# Nanobody mutations against a transposase IS110-like protein

The target is a transposase IS110-like N-terminal domain-containing protein.

Target sequence: MKYVGIDVHKKMCQAAVLDEDGELLDQIRFLNEKEEIKDFAMKLLTFRDDVKAVVESTGNLWIQIHDILEKFGFEVSLSNPGKTRLIAEAKNKTDKVDAKILARLLRADMLFTCYVPGEEIRNRREFLRHRLNLVKMRTMVKNRIHSLLDKYTLRSPHNSWTKKWVA

Starting nanobody binder, numbered sequentially along its chain: QVQLQESGGGLVQAGGSLRLSCAASGRIFRRYVMGWYRQAPGKERELVATITIDDEELYADSVRGRFTIARDNAKNTVYLQMNSLNPEDTAVYYCNAKRAASRDGDNRRYWGQGTQVTVSS

Predicted complex (target, then binder):
Amino acid sequence: MKYVGIDVHKKMCQAAVLDEDGELLDQIRFLNEKEEIKDFAMKLLTFRDDVKAVVESTGNLWIQIHDILEKFGFEVSLSNPGKTRLIAEAKNKTDKVDAKILARLLRADMLFTCYVPGEEIRNRREFLRHRLNLVKMRTMVKNRIHSLLDKYTLRSPHNSWTKKWVA
Amino acid sequence: QVQLQESGGGLVQAGGSLRLSCAASGRIFRRYVMGWYRQAPGKERELVATITIDDEELYADSVRGRFTIARDNAKNTVYLQMNSLNPEDTAVYYCNAKRAASRDGDNRRYWGQGTQVTVSS
């Protein structure tokens, strides 16, 4: 098992790779851009062991690197920055959380991580929300048609669409 | 469980071509990142090409433009077309399947036994 901590900034990413004994194997800097993230993912694929990764960033800067790494099949967690800082202060006597500290805390199973639904699930939720809006719009149109029919005494005994009314 | 079987290796002259195949057992396609790796004598295993769960193809710089990875979901098979071979491409080639990250935490990698490719000058 390899443990990877990734500190994401607007322009740059810092990564640290630990082995299962906690020894630092590599430290990697790369631009926070698609092609550089893919090159980083290719480097991770060269390991024979499984890889666990954690990303920490402010705001939504994590989305691009998380989604790219997920497409390469890596398990990627999102760190809670506030809680991680508290643990780092207690265990490492520092208020700085860098890629090495992230990897160490990940290896020790001491991180508070956030659940992130996959891109496919996020996209499906958006599609279902749109579908529900269309159903509401359809219901509004039907109700308006029934209201118009009531005003002209052309009401169907059932609130249903029939060939007689729509034909 | 995924089982992988490589085929298509052999002896070829420099400038020649080979097509490697990796047949997989089990239900793997669309949920697995597939890759080809190689290991020359006395060297570490290196990534040659990979195809992501979204079918994006990525290549090592040493093979870009000469090698092509392809996936056939109907045949549950991954291919590596190797053109313009040179003696430095001589290695054992391994197929790899890696399950995409899932909620069950299964990150296992599966390897084939390898197929020898030898490029003579």

All structures and changes in binding described here are computed predictions, and none has been checked by experiment.

## Thr52→Val + Ile53→Asn + Asp54→Ser + Tyr59→Phe

In the binder's CDR2, Thr52 rests on target Phe72, Ile53 and Asp54 hold target Lys71, and Tyr59 grazes target Met42. What happens when all four change?

Prediction: The mutant is expected to be harmful, so the starting design remains the running best. Asn53 gains a hydrogen bond to the backbone of target Lys71, but Ser54 gives up the salt bridge and binder Leu58 slips off target Lys38. These losses may outweigh the gain, though no single mutation can be blamed.

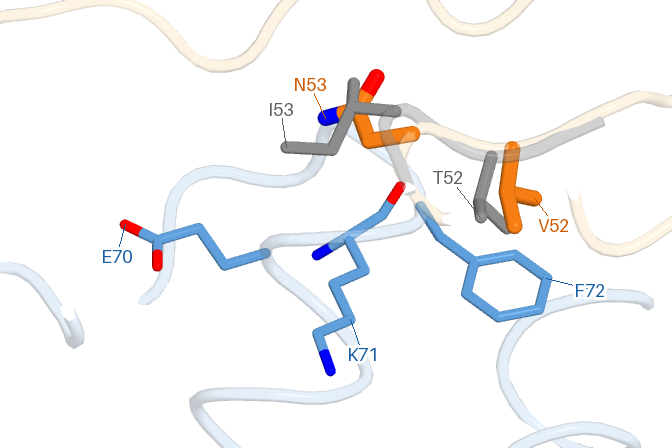
Ile53→Asn and Thr52→Val near target Glu70, Lys71 and Phe72, with old side chains gray, new ones orange and target residues blue. Each close-up shows one of several predicted models, with close polar atoms joined by dashes; the text goes by what most predictions agree on, which may be fewer bonds.

## Asp54→Trp + Leu58→Ile + Ala100→Asn + Asn107→Ser

Binder Asp54 pairs with target Lys71, and Leu58 lies against target Lys38, Met42 and Phe72. In CDR3, Ala100 brushes target Gly73 and Asn107 hydrogen-bonds to target Glu75. Can both loops be altered together?

Prediction: This is predicted to be very harmful. The model cannot place the binder reliably, so the new contacts are unknown. Disturbing a salt bridge, a hydrophobic contact and a hydrogen bond together may be too much.

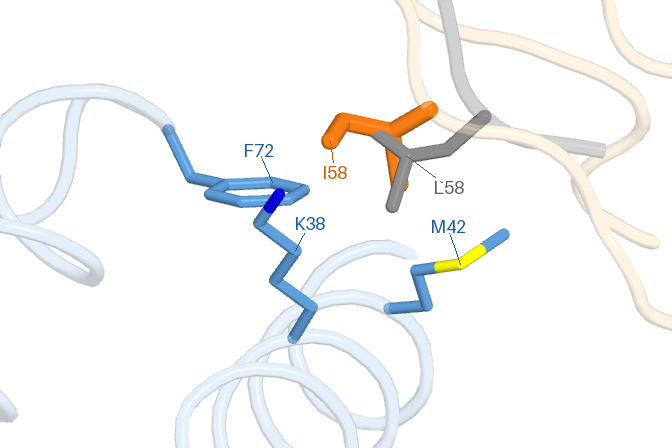
Leu58→Ile beside target Lys38, Met42 and Phe72.

## Thr52→Asp + Asp54→Glu + Leu58→Pro + Lys98→Ser

Binder Thr52 and Leu58 both touch target Phe72, and Asp54 pairs with target Lys71. Lys98, in CDR3, lies along target Gly73 and Phe74 and hydrogen-bonds to the Gly73 backbone. How does this mutant fare?

Prediction: It comes out as severely harmful, with no trustworthy bound arrangement. Plausibly, a charge beside target Phe72 and shorter side chains at 58 and 98 suit this oily surface poorly.

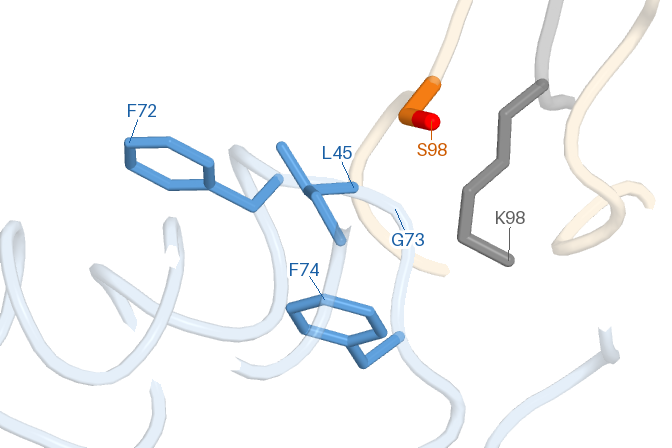
Lys98→Ser with target Leu45, Phe72, Gly73 and Phe74.

## Phe29→Ile + Ala101→Tyr

Binder Phe29, in CDR1, has no lasting contact with the target, while Ala101, in CDR3, sits against target Glu75. What does this pair of mutations do?

Prediction: The pair is predicted to be harmful. Tyr101 reaches target Glu70 instead, while binder Ile53 lets go of target Lys71 and Leu58 leaves target Lys38. Either mutation might have shifted CDR2 out of place.

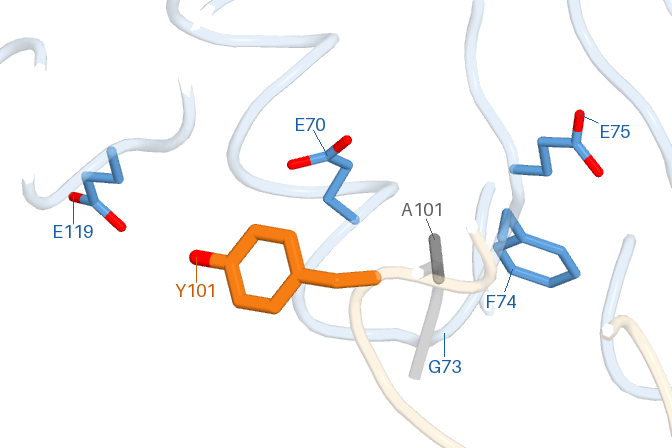
Ala101→Tyr among target Glu70, Gly73, Phe74, Glu75 and Glu119.

## Val33→Ala + Leu58→Phe

Binder Val33, in CDR1, touches target Phe72, and Leu58 spans target Lys38, Met42 and Phe72. What if one shrinks as the other grows?

Prediction: The exchange is predicted to be helpful, and this mutant becomes the running best. Both positions keep their partners. Binder Thr50 now also meets target Phe72, and Ala100 gains packing on target Glu70 and a backbone hydrogen bond with target Gly73, although Arg109 loses its bond to target Leu45. A larger ring and a smaller Ala33 may fit more closely around target Phe72, but their contributions cannot be separated.

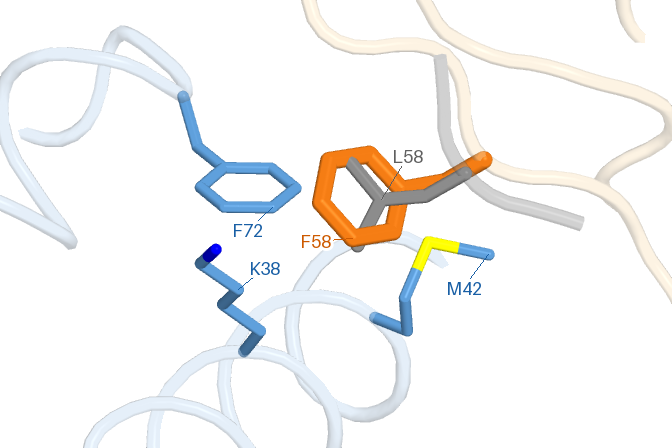
Leu58→Phe next to target Lys38, Met42 and Phe72.

## Thr52→Val + Lys98→Ser

In the running best, binder Thr52 contacts target Lys71 and Phe72, and Lys98 stretches over target Gly73 and Phe74. How do valine and serine compare?

Prediction: Together they are computed to be harmful. Val52 keeps both partners, but Ser98 only skims target Phe72 and Gly73. The framework gains packing on target Leu45 and Arg48, while binder Glu56 and Ala100 lose some elsewhere. Serine is probably too short to cover the target's loop.

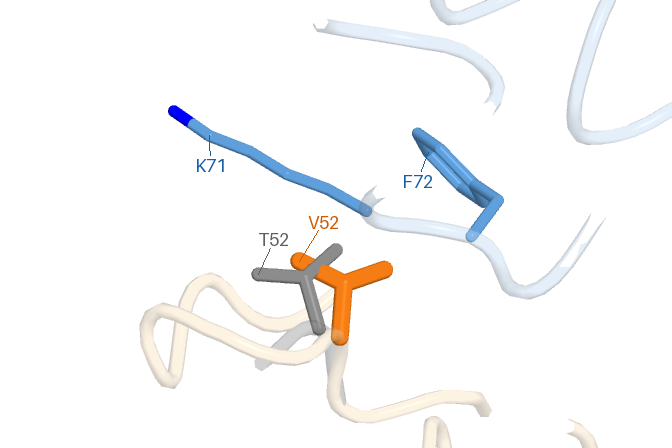
Thr52→Val beside target Lys71 and Phe72.

## Tyr59→His + Arg103→Gln

Binder Tyr59 only grazes target Met42, and Arg103, in CDR3, only grazes target Tyr115. Does replacing them matter?

Prediction: The mutant is predicted to be harmless but no improvement, and it is not kept. His59 stays marginal and Gln103 finds no stable partner, which suggests that neither position contributes much.

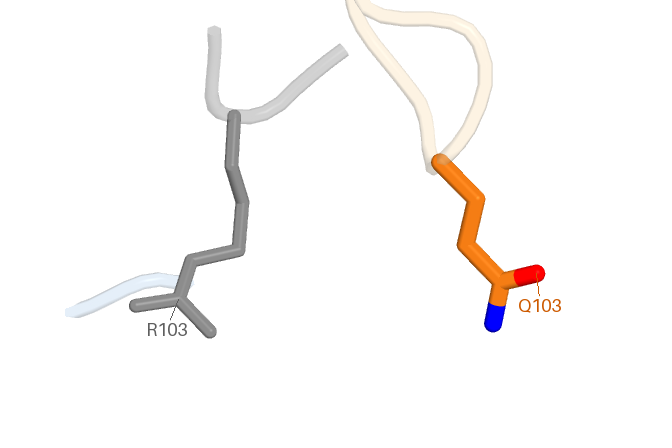
Arg103→Gln, with the old binder laid onto the new pose and no target residue near enough to draw.

## Ile53→His + Asp54→Asn + Phe58→Glu + Ala100→Tyr

Binder Ile53 and Asp54 grip target Lys71, Phe58 covers target Lys38, Met42 and Phe72, and Ala100 meets target Glu70 and Gly73. What follows from replacing all four?

Prediction: A strongly harmful effect is expected, and no dependable complex emerges. Burying a carboxylate against target Met42 and Phe72 is one likely cost, though the other mutations could also contribute.

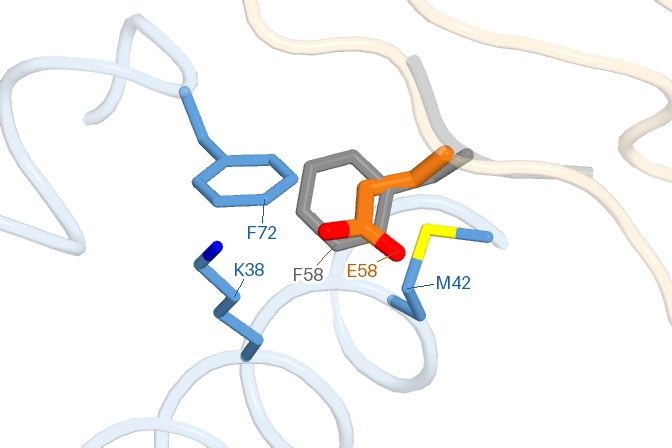
Phe58→Glu with target Lys38, Met42 and Phe72.

## Asp54→Ser + Tyr59→Arg

Binder Asp54 forms a salt bridge with target Lys71, and Tyr59 lies at the fringe of target Met42. What is the effect of removing an acid and adding a base?

Prediction: The changes are predicted to be harmless, leaving the running best as it is. Ser54 still lies against target Lys71, and Arg59 remains peripheral. The salt bridge appears dispensable here, so its loss alone probably does not explain the earlier Ser54 mutant.

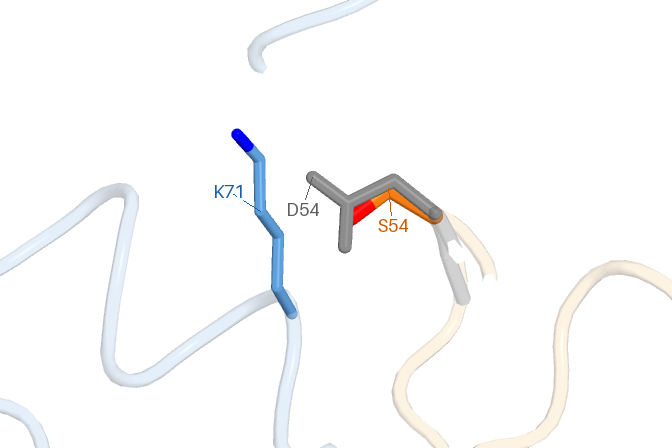
Asp54→Ser beside target Lys71.

## Arg99→Lys + Arg103→Lys

These CDR3 arginines make only glancing contact, Arg99 with target Gly73 and Arg103 with target Tyr115. Can lysines stand in for them?

Prediction: The swap is modelled as neutral and is not carried forward. Lys99 still brushes target Gly73, and Lys103 has no persistent contact. The charges are preserved, and there was apparently little to lose.

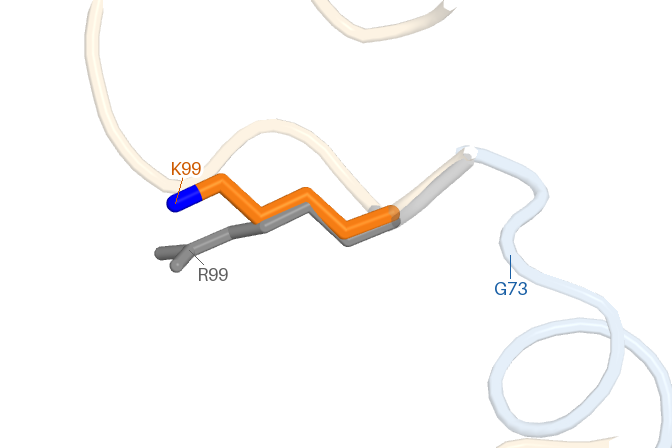
Arg99→Lys near target Gly73.

## Thr52→Leu + Phe58→Leu + Arg99→Glu + Gly105→Ser

Binder Thr52 touches target Lys71 and Phe72, and Phe58 touches target Lys38, Met42 and Phe72. Arg99 and Gly105 skim target Gly73 and Glu75, respectively. Where does this combination lead?

Prediction: It is predicted to be highly harmful. Leu52 keeps its partners and the CDR3 substitutions stay marginal, but Leu58 misses target Lys38. Binder Thr50, Glu56 and Ala100 also lose packing, while Arg109 regains its bond to target Leu45. Losing the ring may loosen the fit now that position 33 is small.

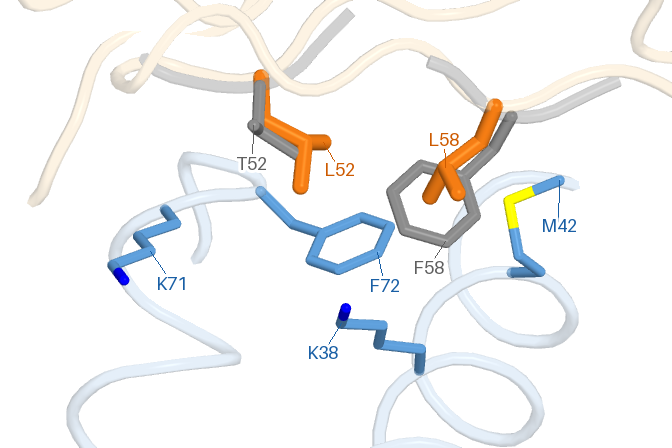
Phe58→Leu and Thr52→Leu with target Lys38, Met42, Lys71 and Phe72.

## Phe58→Pro + Gly105→Arg

Binder Phe58 reaches from target Met42 and Phe72 to Lys38, while Gly105 scarcely meets target Glu75. How do proline and arginine perform?

Prediction: This mutant is expected to be harmful. Pro58 retains target Met42 and Phe72 but loses Lys38, and Arg105 forms no lasting pair with target Glu75. Proline's shorter reach is a plausible cause.

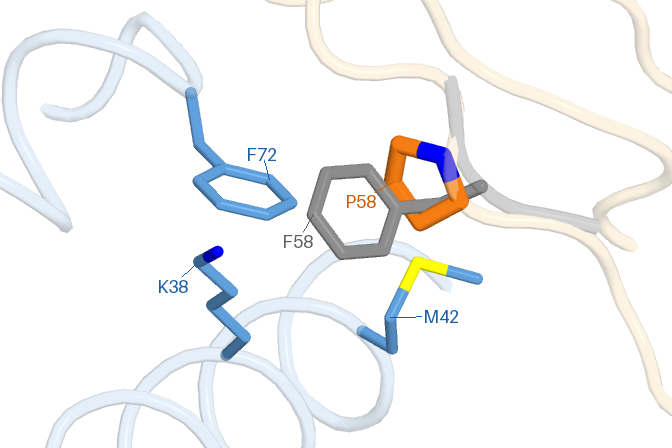
Phe58→Pro facing target Lys38, Met42 and Phe72.

## Arg99→Tyr + Ala101→His

Binder Arg99 brushes target Gly73, and Ala101 rests on target Glu75. What do two rings in CDR3 bring?

Prediction: They are predicted to be harmless, with no net gain, and are not retained. Tyr99 stays marginal, while His101 packs against and hydrogen-bonds to target Glu70. Binder Arg108 and Arg109 pick up target Asp50 and Leu45, respectively, but Ala100 loses its backbone bond to target Gly73. The gains and losses seem to cancel.

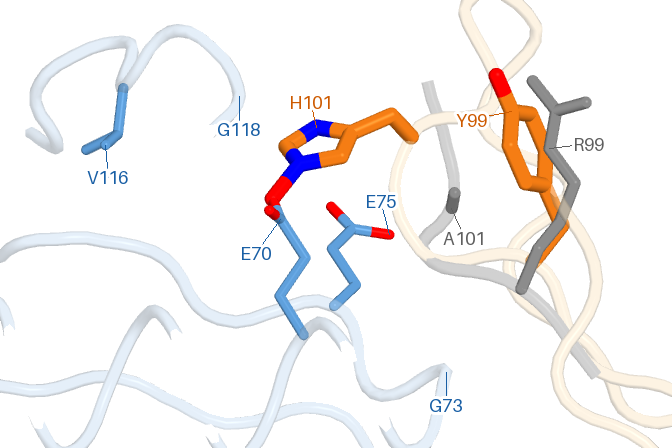
Ala101→His and Arg99→Tyr with target Glu70, Gly73, Glu75, Val116 and Gly118.

## Phe58→Ile + Arg103→Ile

Binder Phe58 sits on target Lys38, Met42 and Phe72, whereas Arg103 hardly reaches target Tyr115. What if both become isoleucine?

Prediction: The result is computed to be very harmful. Ile58 and binder Glu56 both lose packing on target Lys38, Ile103 has no stable contact, and binder Tyr37 gains packing on target Leu45. Since other replacements at 103 were tolerated, position 58 is the likelier cause. Hydrophobicity alone seems insufficient there.

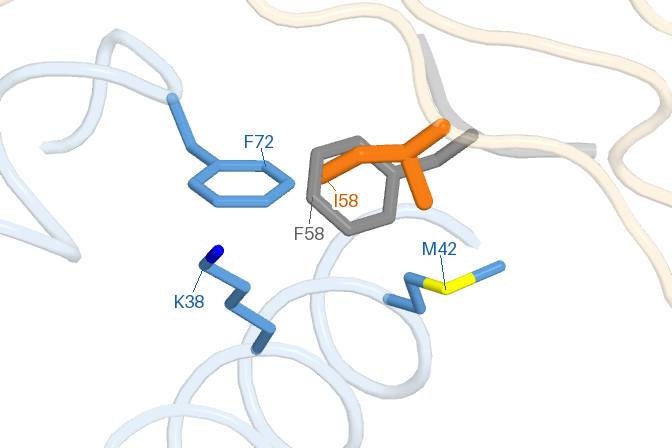
Phe58→Ile alongside target Lys38, Met42 and Phe72.

## Glu56→Gln + Arg99→Ile

Binder Glu56, in CDR2, packs on and forms a salt bridge with target Lys38, but also lies near the like-charged target Glu35. Arg99 skims target Gly73. What happens without their charges?

Prediction: The mutant is predicted to be harmless, and the running best stands. Gln56 hydrogen-bonds to target Lys38, and Ile99 remains peripheral. Relief from the repulsion may offset the lost salt bridge.

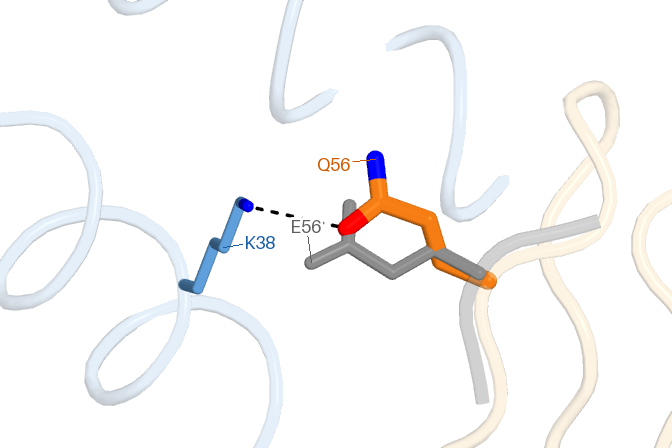
Glu56→Gln beside target Lys38.

## Asp54→Pro + Arg99→Lys + Ala101→Leu + Gly105→Leu

Binder Asp54 pairs with target Lys71 and Ala101 lies on target Glu75, while Arg99 and Gly105 lightly touch target Gly73 and Glu75, respectively. How does this set compare?

Prediction: It is expected to be harmful. Pro54 and Leu105 have no lasting contacts, Leu101 only grazes target Glu75, Lys99 stays marginal, and binder Glu56 loses packing on target Lys38. Unlike serine, proline may distort the CDR2 turn, and leucines offer little to an acidic surface.

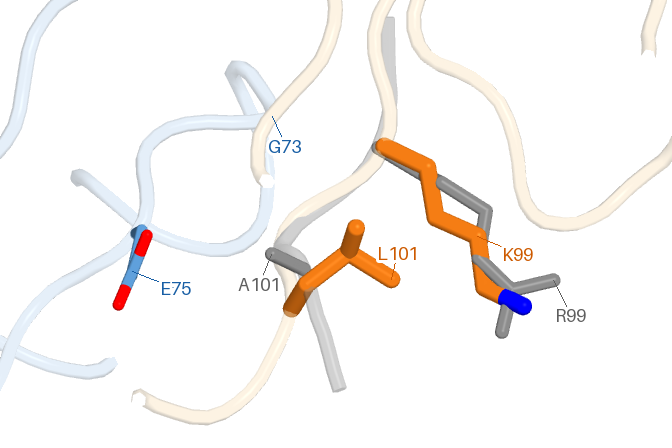
Ala101→Leu and Arg99→Lys near target Gly73 and Glu75.

## Asp55→Gly + Lys98→Arg + Ala101→Tyr + Arg109→Pro

Binder Asp55, in CDR2, has no regular target partner. In CDR3, Lys98 covers target Gly73 and Phe74, Ala101 touches target Glu75, and Arg109 packs on target Asp50 and hydrogen-bonds to the backbone of target Asp49. What do these mutations accomplish?

Prediction: They are predicted to be helpful, and all four enter the running best. Arg98 keeps its packing and bonds to the backbone of target Asp49, while Pro109 rests on target Asp49 and Asp50. Tyr101 hydrogen-bonds to target His66 and lies against target Glu70 and Glu75. Gly55 stays clear, and framework Tyr37 and Arg45 engage target Arg48. The wider contact probably explains the gain, but Tyr101 also appeared in a harmful mutant, so its value may depend on its neighbors.

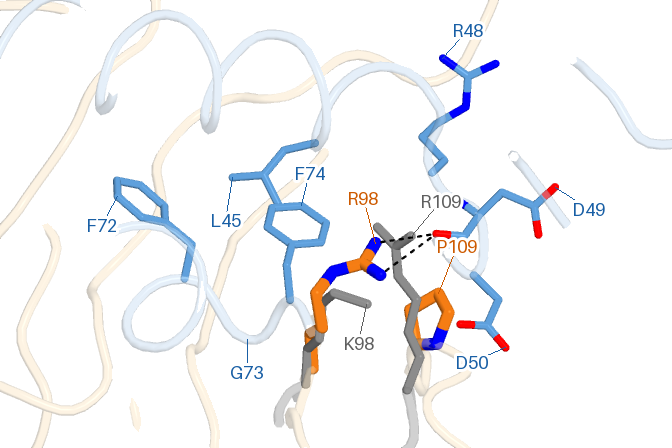
Lys98→Arg and Arg109→Pro with target Leu45, Arg48, Asp49, Asp50, Phe72, Gly73 and Phe74.

## Arg30→Lys + Ile53→Asp + Arg98→Asn + Tyr101→Phe

Binder Arg30, in CDR1, makes no steady contact, and Ile53 holds target Lys71 through packing and a backbone bond. Arg98 links target Asp49, Gly73 and Phe74, and Tyr101 meets target His66, Glu70 and Glu75. What comes of changing them?

Prediction: The mutant is modelled as severely harmful and is set aside. Asp53 and Asn98 make only faint contact, and Lys30 and Phe101 make none that lasts. Binder Glu44 also loses its salt bridge to target Arg48. Shorter side chains and the missing tyrosine hydroxyl probably release several anchors at once.

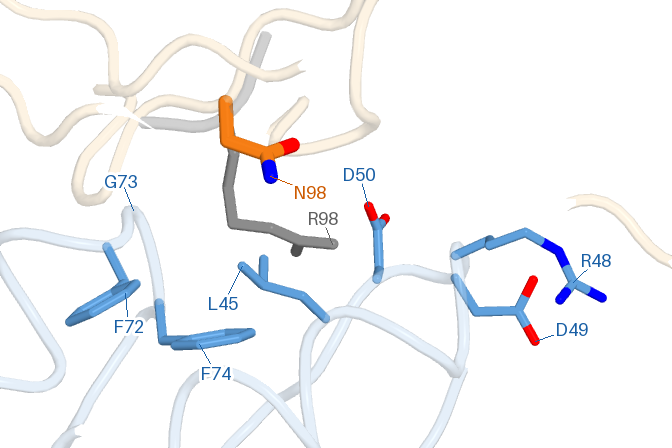
Arg98→Asn with target Leu45, Arg48, Asp49, Asp50, Phe72, Gly73 and Phe74.

## What this target wants from a binder

The best design overall carries Val33→Ala + Asp55→Gly + Leu58→Phe + Lys98→Arg + Ala101→Tyr + Arg109→Pro. Its interface is modelled with confidence, and it is predicted to bind far better than the starting design.

Final sequence: QVQLQESGGGLVQAGGSLRLSCAASGRIFRRYAMGWYRQAPGKERELVATITIDGEEFYADSVRGRFTIARDNAKNTVYLQMNSLNPEDTAVYYCNARRAYSRDGDNRPYWGQGTQVTVSS

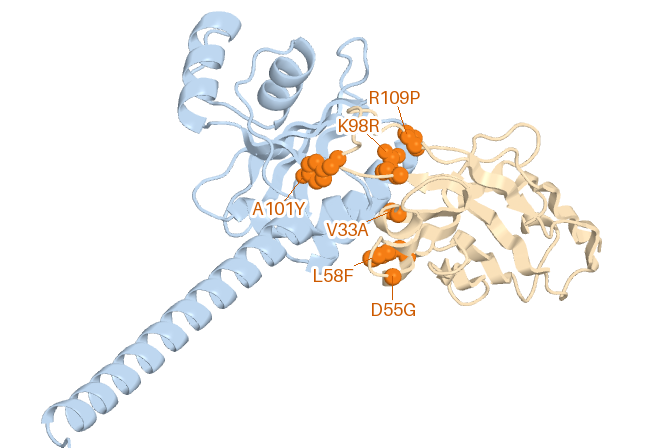
The final complex, with the target pale blue, the binder pale orange and side chains that differ from the start as orange spheres.

The predictions favor close packing on target Met42, Leu45 and Phe72, supplied by binder Ala33, Leu47, Thr50, Thr52 and an aromatic Phe58 that also reaches target Lys38. Beside this patch, binder Ile53 holds target Lys71, and the framework contacts target Arg48.

In CDR3, they favor a long, basic side chain at 98 across target Gly73 and Phe74, with Ala100 bonding to the target's backbone. Tyr101, reaching target His66, and Pro109, against target Asp49 and Asp50, are supported as part of a combination.

Binder positions 59, 99 and 103 appear tolerant, and small or medium polar replacements, Ser54 and Gln56, can stand in for the CDR2 salt bridges. The changes to avoid, all seen in combinations predicted to be harmful, are a non-aromatic residue in place of Phe58, a short side chain at 98, and replacements of Thr52 or Ile53.